# Mutating a nanobody at its interface with YlbF

The target, the Bacillota cell fate regulator YlbF: MRVIEFAKQLGKALAESDEFQKYQQAKQVLDQHEAARVMLDDFRKKQMEYERKKLNGDQLLQPYEEELRKLSAVIGLNPYIREYLMAEFQFSSLMMEVQKIIGKAVGLEMPELENGAGMNAP

The starting binder, a nanobody: EVQLVESGGGVVQPGGSLRLSCVASRISSGSQVNAWYRQTPGNQRDWLATILLPDLTFYADSVKGRFTVSRDNAKNTVYLQMNSLRPEDTALYYCRDGNGSYWGQGTLVTVSS

The two are predicted to dock like this:
């Protein structure tokens, strides 16, 4: 019961944080601009496919790398995408700090755990 | 495991330049260095610059126009070019892996006359 009560308080603090509120606002603005949202979604799908090919040991990746570079340049000029990606980064950074604090408290901050050496890393 | 090594720090006069490097030694897949922070004694680490996507960069207002972040994916290295350095830029500089909470050991930059 006490652990769950503190988890609810942490969730409230996260929901009230500047990082989360800016992230929500940026996501809402991006969603209102369908062309930008679709463009970012397309890029992320292609990026995920590229990473899968790389993990499978495919050797001829340079055309895919060049396509991603060109798409990244285009989406990086879009102000709605830029704001969303930065807000996402800042909120994700807050979440990583929270996870680190929790891990330290229960003894999971050892380098092999944090670096993924003894765990399923990705 | 991932090891991050910052280098290129040193002592420089106001108005000078330095180029910091961060090299990642990858043990797990998907790890990418993507950000620079700095820390002065008694303070939290301050975010300075981030490189998201191959060419999308962001900067804190305090360094915009003076610092430039770049990445060489072939070398798994991120650079921070620091120009027009000021005494308030004196700090321990860290790089960070964006896929995990990995920090380097830091490289000291001292800006003094």
């Amino acid at each position: 019961m006490r652990v769950i009560e503190f988890a609810k308080q942490l969730g409230k603090a996260l929901a009230e944080s500047d990082e989360f509120q800016k992230y929500q606002q940026a996501k809402q603005v991006l969603d209102q601009h369908e062309a930008a949202r679709v463009m970012l979604d397309d890029f992320r799908k292609k990026q995920m496919e590229y990473e899968r090919k790389k993990l499978n040991g495919d050797q001829l990746l340079q055309p895919y790398e060049e396509e991603l570079r060109k798409l990244s340049a285009v989406i990086g000029l879009n102000p709605y995408i830029r704001e969303y990606l930065m807000a996402e980064f800042q909120f994700s950074s807050l979440m990583m700090e929270v996870q680190k604090i929790i891990g330290k408290a229960v003894g999971l901050e050892m380098p092999e755990l944090e670096n993924g050496a003894g765990m399923n890393a990705p | 495991e991932v090891q991050l090594v910052e280098s290129g720090g040193g002592v420089v006069q106001p108005g000078g330049s330095l180029r910091l490097s961060c090299v990642a030694s990858r043990i797990s897949s998907g790890s990418q260095v993507n950000a620079w922070y700095r820390q002065t004694p008694g303070n939290q680490r301050d975010w300075l610059a981030t490189i998201l996507l191959p060419d999308l960069t962001f900067y804190a207002d305090s360094v915009k126009g003076r610092f430039t972040v770049s990445r060489d994916n072939a070398k798994n290295t991120v650079y921070l070019q620091m120009n027009s350095l000021r005494p308030e830029d004196t700090a321990l500089y860290y790089c960070r892996d964006g896929n995990g909470s990995y920090w380097g050991q830091g490289t000291l930059v001292t800006v003094s006359s």

The site was a largely helical face of the target. Binder W47, T50, L52 and F58 covered a hydrophobic patch formed by target L85, M86 and F89. In CDR2, L53, P54 and L56 lay around target S72, and the T57 backbone hydrogen-bonded to target R82. In CDR3, R96 formed a salt bridge with target E97.

All structures and binding effects described here were computed, not measured. Residues are numbered sequentially along each chain rather than by an antibody scheme. Mutations always refer to the binder, and each trial was compared with the current lead, initially the starting design.

## Trial 1: S29A/R96N

S29A/R96N was predicted to destabilize the complex. The variant could not be placed reliably on the target. S29 in CDR1 had only grazed target L55, whereas R96 had paired with target E97. Losing that charge pair is a plausible cause, although neither mutation was tested alone.

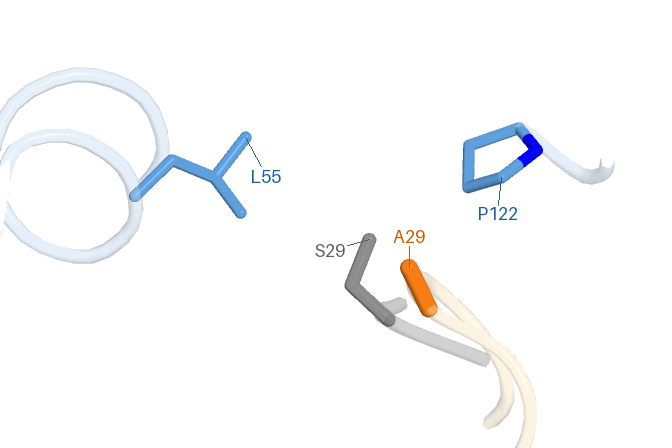
S29A near target L55 and P122, laid onto the earlier pose, with the old side chain gray, the new one orange and target residues blue. Only one of the repeated predictions is pictured each time, with dashes for its possible hydrogen bonds; the discussion ignores those that don't recur across predictions.

## Trial 2: L53Q

L53Q left predicted stability about the same. Leucine had touched target F43, S72, I75 and L85, while the more polar glutamine kept only S72. The binder shifted, and its L52 and P54 also lost contacts. These losses do not explain the neutral result, and the lead stayed unchanged.

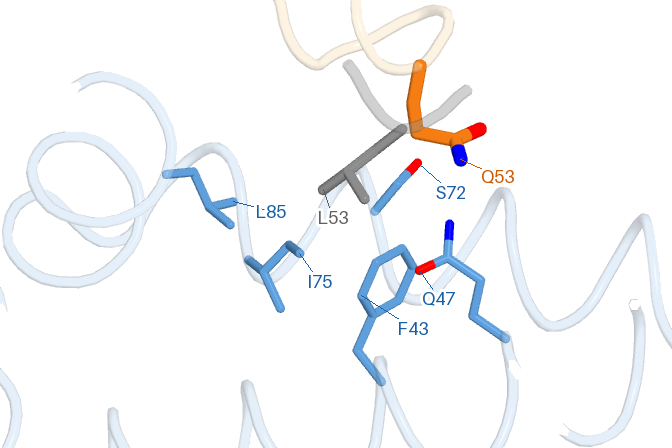
L53Q with target F43, Q47, S72, I75 and L85.

## Trial 3: S29V/F58L

Together, S29V and F58L had little predicted effect and were not kept. V29 found no lasting partner. The binder adopted a different pose, in which CDR2 position 58 exchanged target R82 and M86 for M86 and F89, leaving leucine in suitably hydrophobic surroundings.

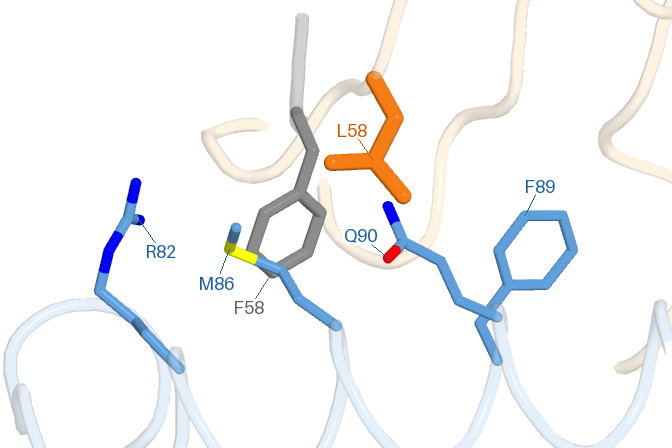
F58L with target R82, M86, F89 and Q90.

## Trial 4: Y102L

For Y102L, predicted stability was essentially unchanged. The CDR3 tyrosine had made no persistent contact, and leucine came to rest against target E112. A hydrocarbon side chain offers little to a carboxylate, which may be why the contact brought no gain.

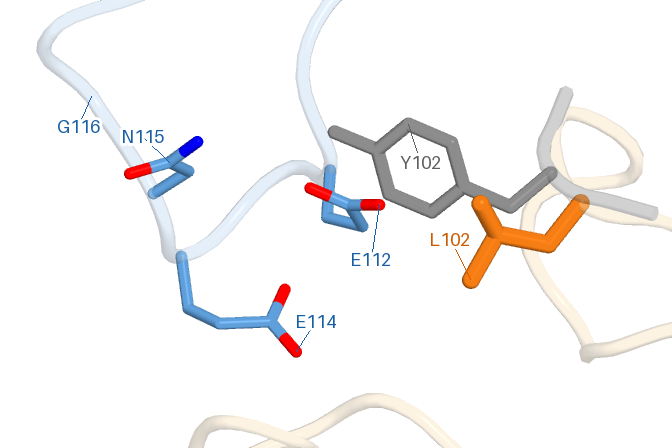
Y102L with target E112, E114, N115 and G116.

## Trial 5: P54T/G100N

P54T/G100N was predicted to stabilize the complex and became the current lead. Proline had touched target R69 and S72, but threonine only brushed S72. In CDR3, glycine had skimmed target M96, whereas N100 lay against target E112 and made backbone-mediated hydrogen bonds with target K100 and L113.

As the binder shifted, its S28 bonded to target E112, N34 reached F89 and T50 reached M86. The added polar contacts may have helped, but the two mutations' contributions cannot be separated.

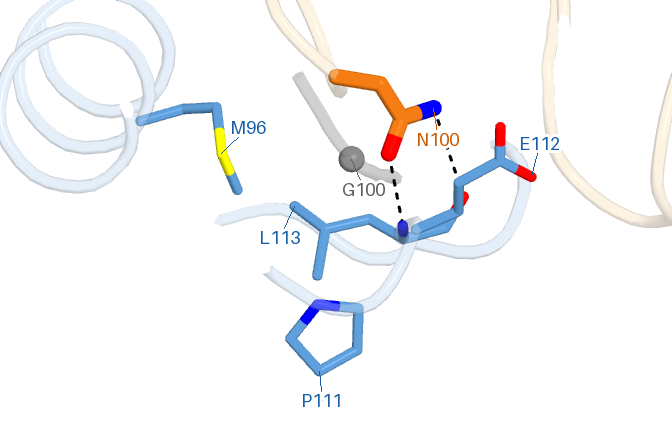
G100N with target M96, P111, E112 and L113.

## Trial 6: T50D/Y102P

The pair T50D/Y102P was predicted to destabilize the complex severely, and no dependable binding arrangement emerged. Binder T50 had sat against target M86 and F89, where burying a carboxylate would probably be costly. Binder Y102 now hydrogen-bonded to target E112 in the lead, and proline would remove its hydroxyl while constraining the backbone. Either change could have been responsible.

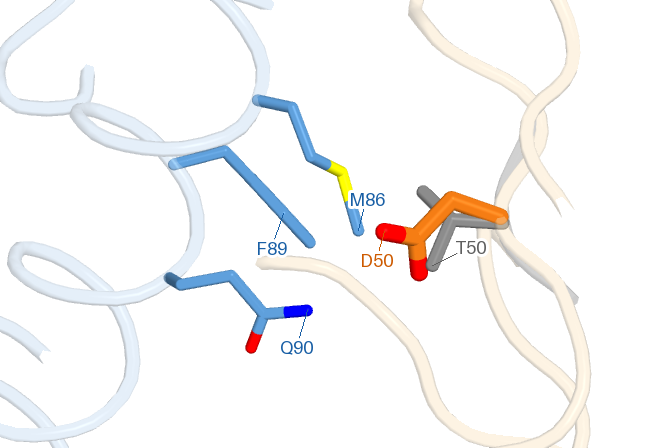
T50D laid onto the earlier pose, with target M86, F89 and Q90.

## Trial 7: F58L

On its own, F58L was predicted to destabilize the complex. Position 58 kept target M86 but traded R82 for L85. The binder moved, bringing its A35 and W47 onto target F89 while losing the S28, N34 and T50 contacts gained in trial 5. Given the neutral result of trial 3, the cost of leucine probably depended on the surrounding sequence and pose.

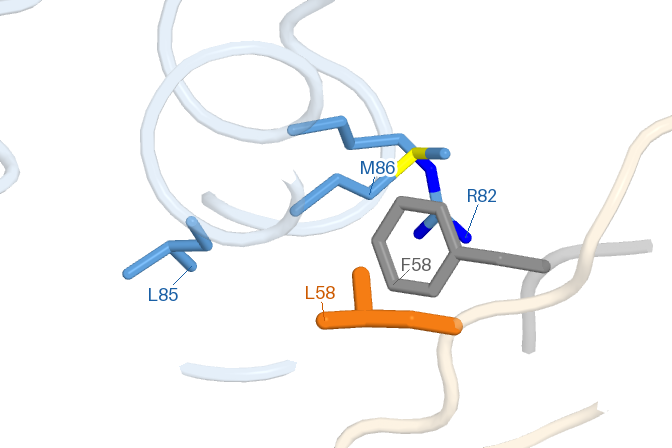
F58L with target R82, L85 and M86.

## Trial 8: G30K/F58A

A large predicted destabilization followed G30K/F58A, whose binding geometry remained uncertain. G30 in CDR1 had lightly touched target L113, E114 and N115, where a long lysine might not fit. Alanine removed the ring that had covered target R82 and M86. Both crowding and lost packing are possible explanations.

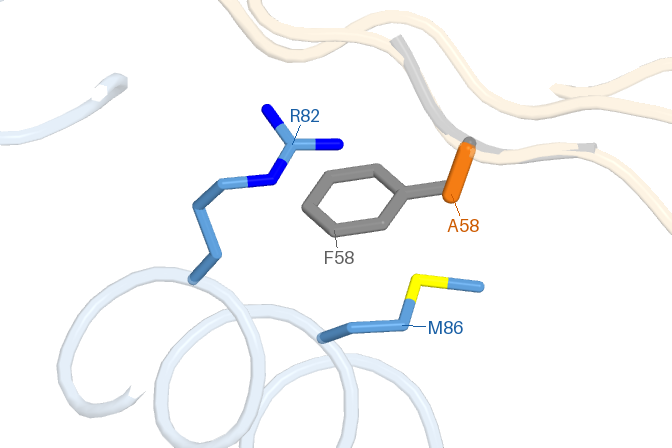
F58A laid onto the earlier pose, with target R82 and M86.

## Trial 9: T54W

T54W was predicted to stabilize the complex and was carried forward. Where threonine had scarcely reached target S72, tryptophan spread across target F43, Y50, E65, L68 and S72. It also hydrogen-bonded to target Q47 and, through the backbone, to S72, although binder L56 lost target G76.

The indole combines a broad nonpolar face with a hydrogen-bond donor, which likely suited this mixture of aromatic, aliphatic and polar neighbors.

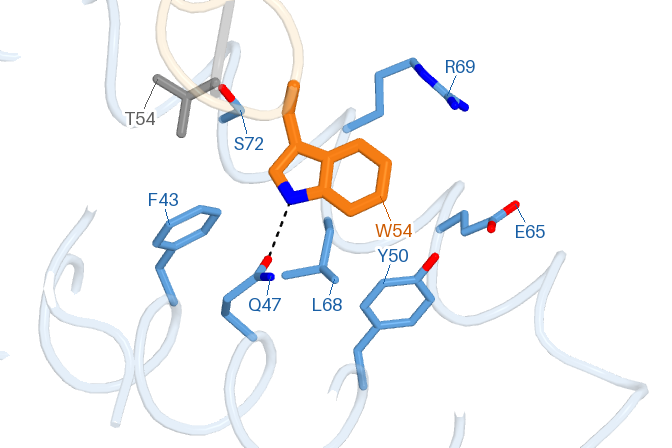
T54W with target F43, Q47, Y50, E65, L68, R69 and S72.

## Trial 10: G98F

G98F made little difference to predicted stability and was set aside. The CDR3 glycine had formed a backbone hydrogen bond with target S93, whereas phenylalanine nestled against target F89, S93 and M96. The binder shifted, and its N100 lost target K100 and E112. New hydrophobic packing may simply have offset lost polar contacts.

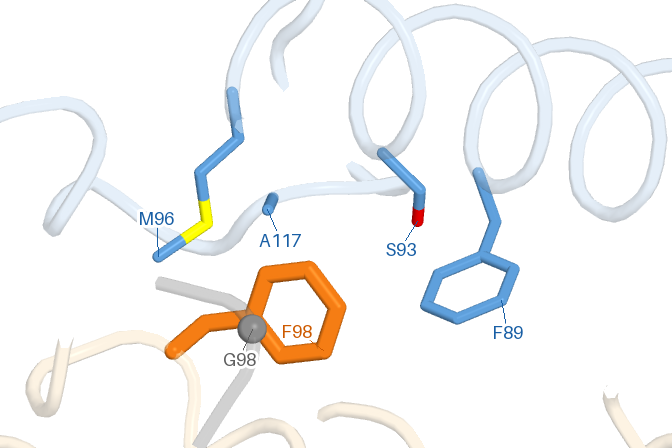
G98F with target F89, S93, M96 and A117, the old binder laid onto the new pose.

## Trial 11: V33T/G98A

The combination V33T/G98A was predicted to stabilize the complex, making it the current lead. V33 in CDR1 had lacked a regular partner, but threonine touched target F89. A98 gave up the bond to target S93 and only grazed M96.

In the shifted pose, binder A35 and W47 replaced N34 and L52 against target F89. Binder L53 gained target F43, while W54 lost its backbone bond to S72. Repacking around F89 may account for the gain, though neither mutation can be credited alone.

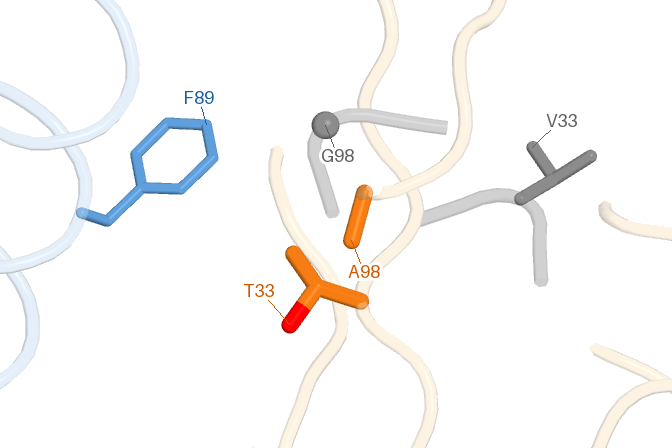
G98A and V33T with target F89, the old binder laid onto the new pose.

## Trial 12: L56I

L56I was predicted to destabilize the complex. Isoleucine retained target S72 and G76 and added I75. Despite some other gains nearby, binder L53 lost target F43 and L85 as well as its backbone bond to S72. Branching closer to the backbone may have disturbed the fit of CDR2.

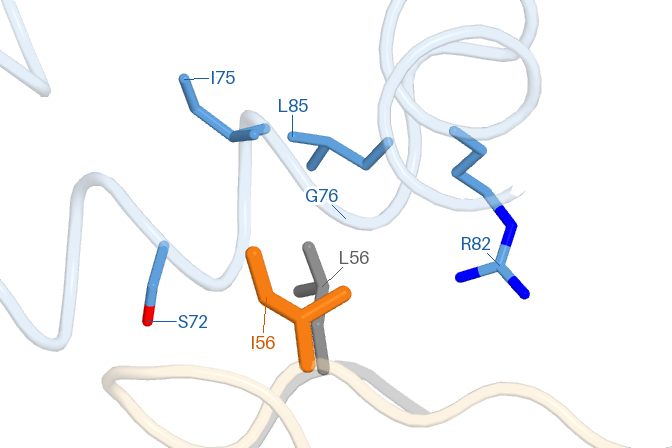
L56I with target S72, I75, G76, R82 and L85.

## Trial 13: Y59H

With Y59H, the complex was predicted to be about as stable as before, and the lead stood. Neither side chain at this CDR2 position engaged the target consistently, which probably explains the tolerance.

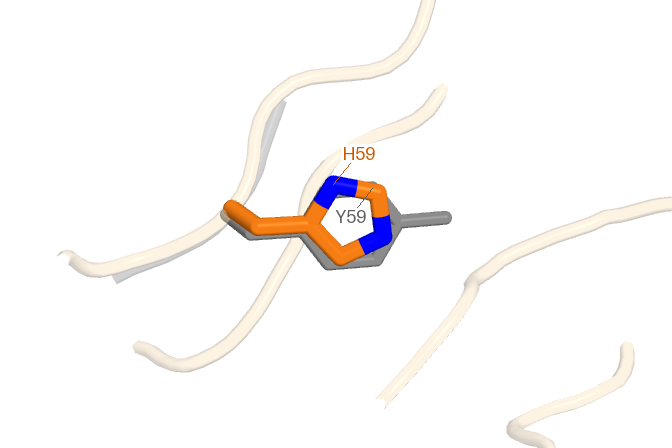
Y59H, with no target residue close enough to be drawn.

## Trial 14: L56I/N99T

L56I/N99T was predicted to destabilize the complex. I56 touched target S72 and G76, as leucine had, and T99 in CDR3 brushed target M96 and N115, where asparagine had made no sustained contact. The pose shifted, and binder L53 lost the same contacts as in trial 12, suggesting that isoleucine was again the problem.

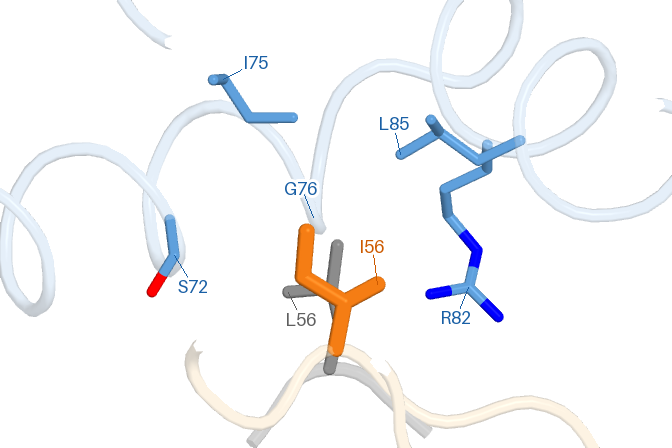
L56I with target S72, I75, G76, R82 and L85.

## Trial 15: S31D

Predicted stability hardly moved with S31D, which was not retained. The CDR1 serine had hydrogen-bonded to target Q47 and E51. Aspartate kept the Q47 bond but placed a negative charge near E51. A new bond between binder R96 and target S93 may have compensated.

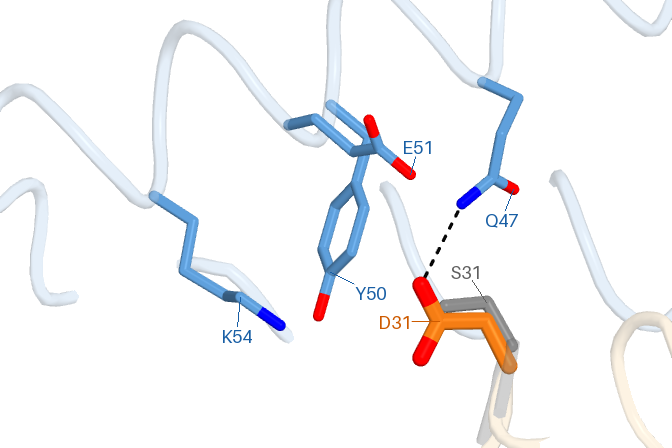
S31D with target Q47, Y50, E51 and K54.

## Trial 16: Q32H/F58L

Q32H/F58L was predicted to be roughly neutral, leaving the lead in place. CDR1 position 32 had no consistent partner before or after, and L58 preserved phenylalanine's contacts with target R82, L85 and M86. As the binder shifted, L56 took over target L85 from L53, and T57 lost its bond to R82, while W54 and R96 gained bonds to target S72 and S93. These changes may have balanced out.

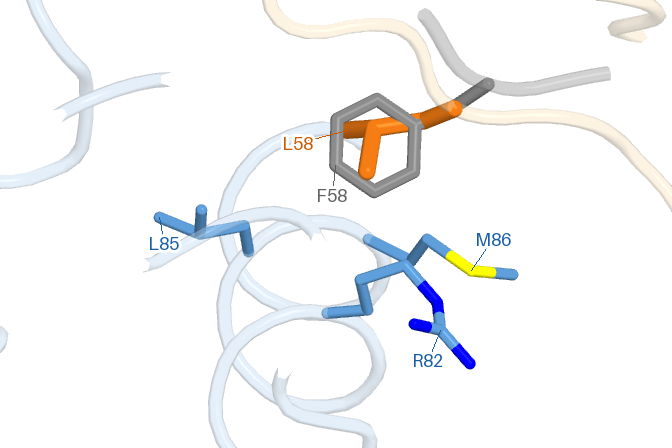
F58L with target R82, L85 and M86.

## Trial 17: T50Y/W54D

T50Y/W54D was predicted to destabilize the complex greatly. The new tyrosine still touched target F89, but D54 kept none of tryptophan's contacts. The binder shifted, and L53 lost target L85 and its bond to S72. Replacing the indole with a small acid near target E65 probably contributed, although the tyrosine's effect was not isolated.

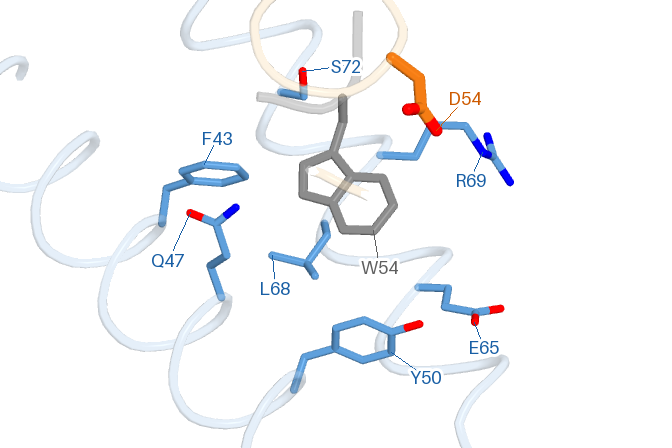
W54D with target F43, Q47, Y50, E65, L68, R69 and S72.

## What the target wants from a binder

The best design was the lead from trial 11, carrying V33T/P54W/G98A/G100N. Its interface was modelled with confidence, and its complex was predicted to be far more stable than the starting one.

Its sequence: EVQLVESGGGVVQPGGSLRLSCVASRISSGSQTNAWYRQTPGNQRDWLATILLWDLTFYADSVKGRFTVSRDNAKNTVYLQMNSLRPEDTALYYCRDANNSYWGQGTLVTVSS

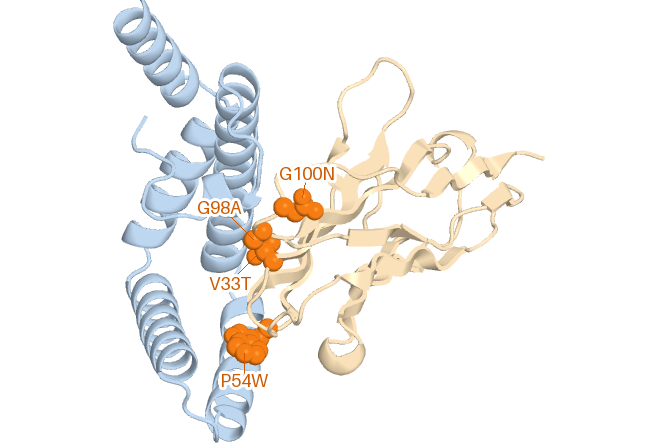
The final complex, with the target pale blue, the binder pale orange and side chains that differ from the start shown as orange spheres.

The predictions favor tryptophan at binder position 54, covering target F43, Y50, E65, L68 and R69 and bonding to Q47. This was the only single mutation with a predicted benefit. Nearby, leucine was preferred over isoleucine at 56, apparently preserving the fit of binder L53.

They also favor uncharged packing over target L85, M86 and F89, supplied by binder T33, A35, W47, T50 and F58. Phenylalanine was the safest choice at 58, with leucine tolerated only in some settings. Polar contacts completed the interface: binder S31 with target Q47 and E51, T57 with R82, R96 with E97, and S101 and Y102 with the region from K100 to M110.

Changes to avoid, on evidence from paired mutations only, include acids at 50 or 54, alanine at 58, lysine at 30, proline at 102 and loss of the charge at 96.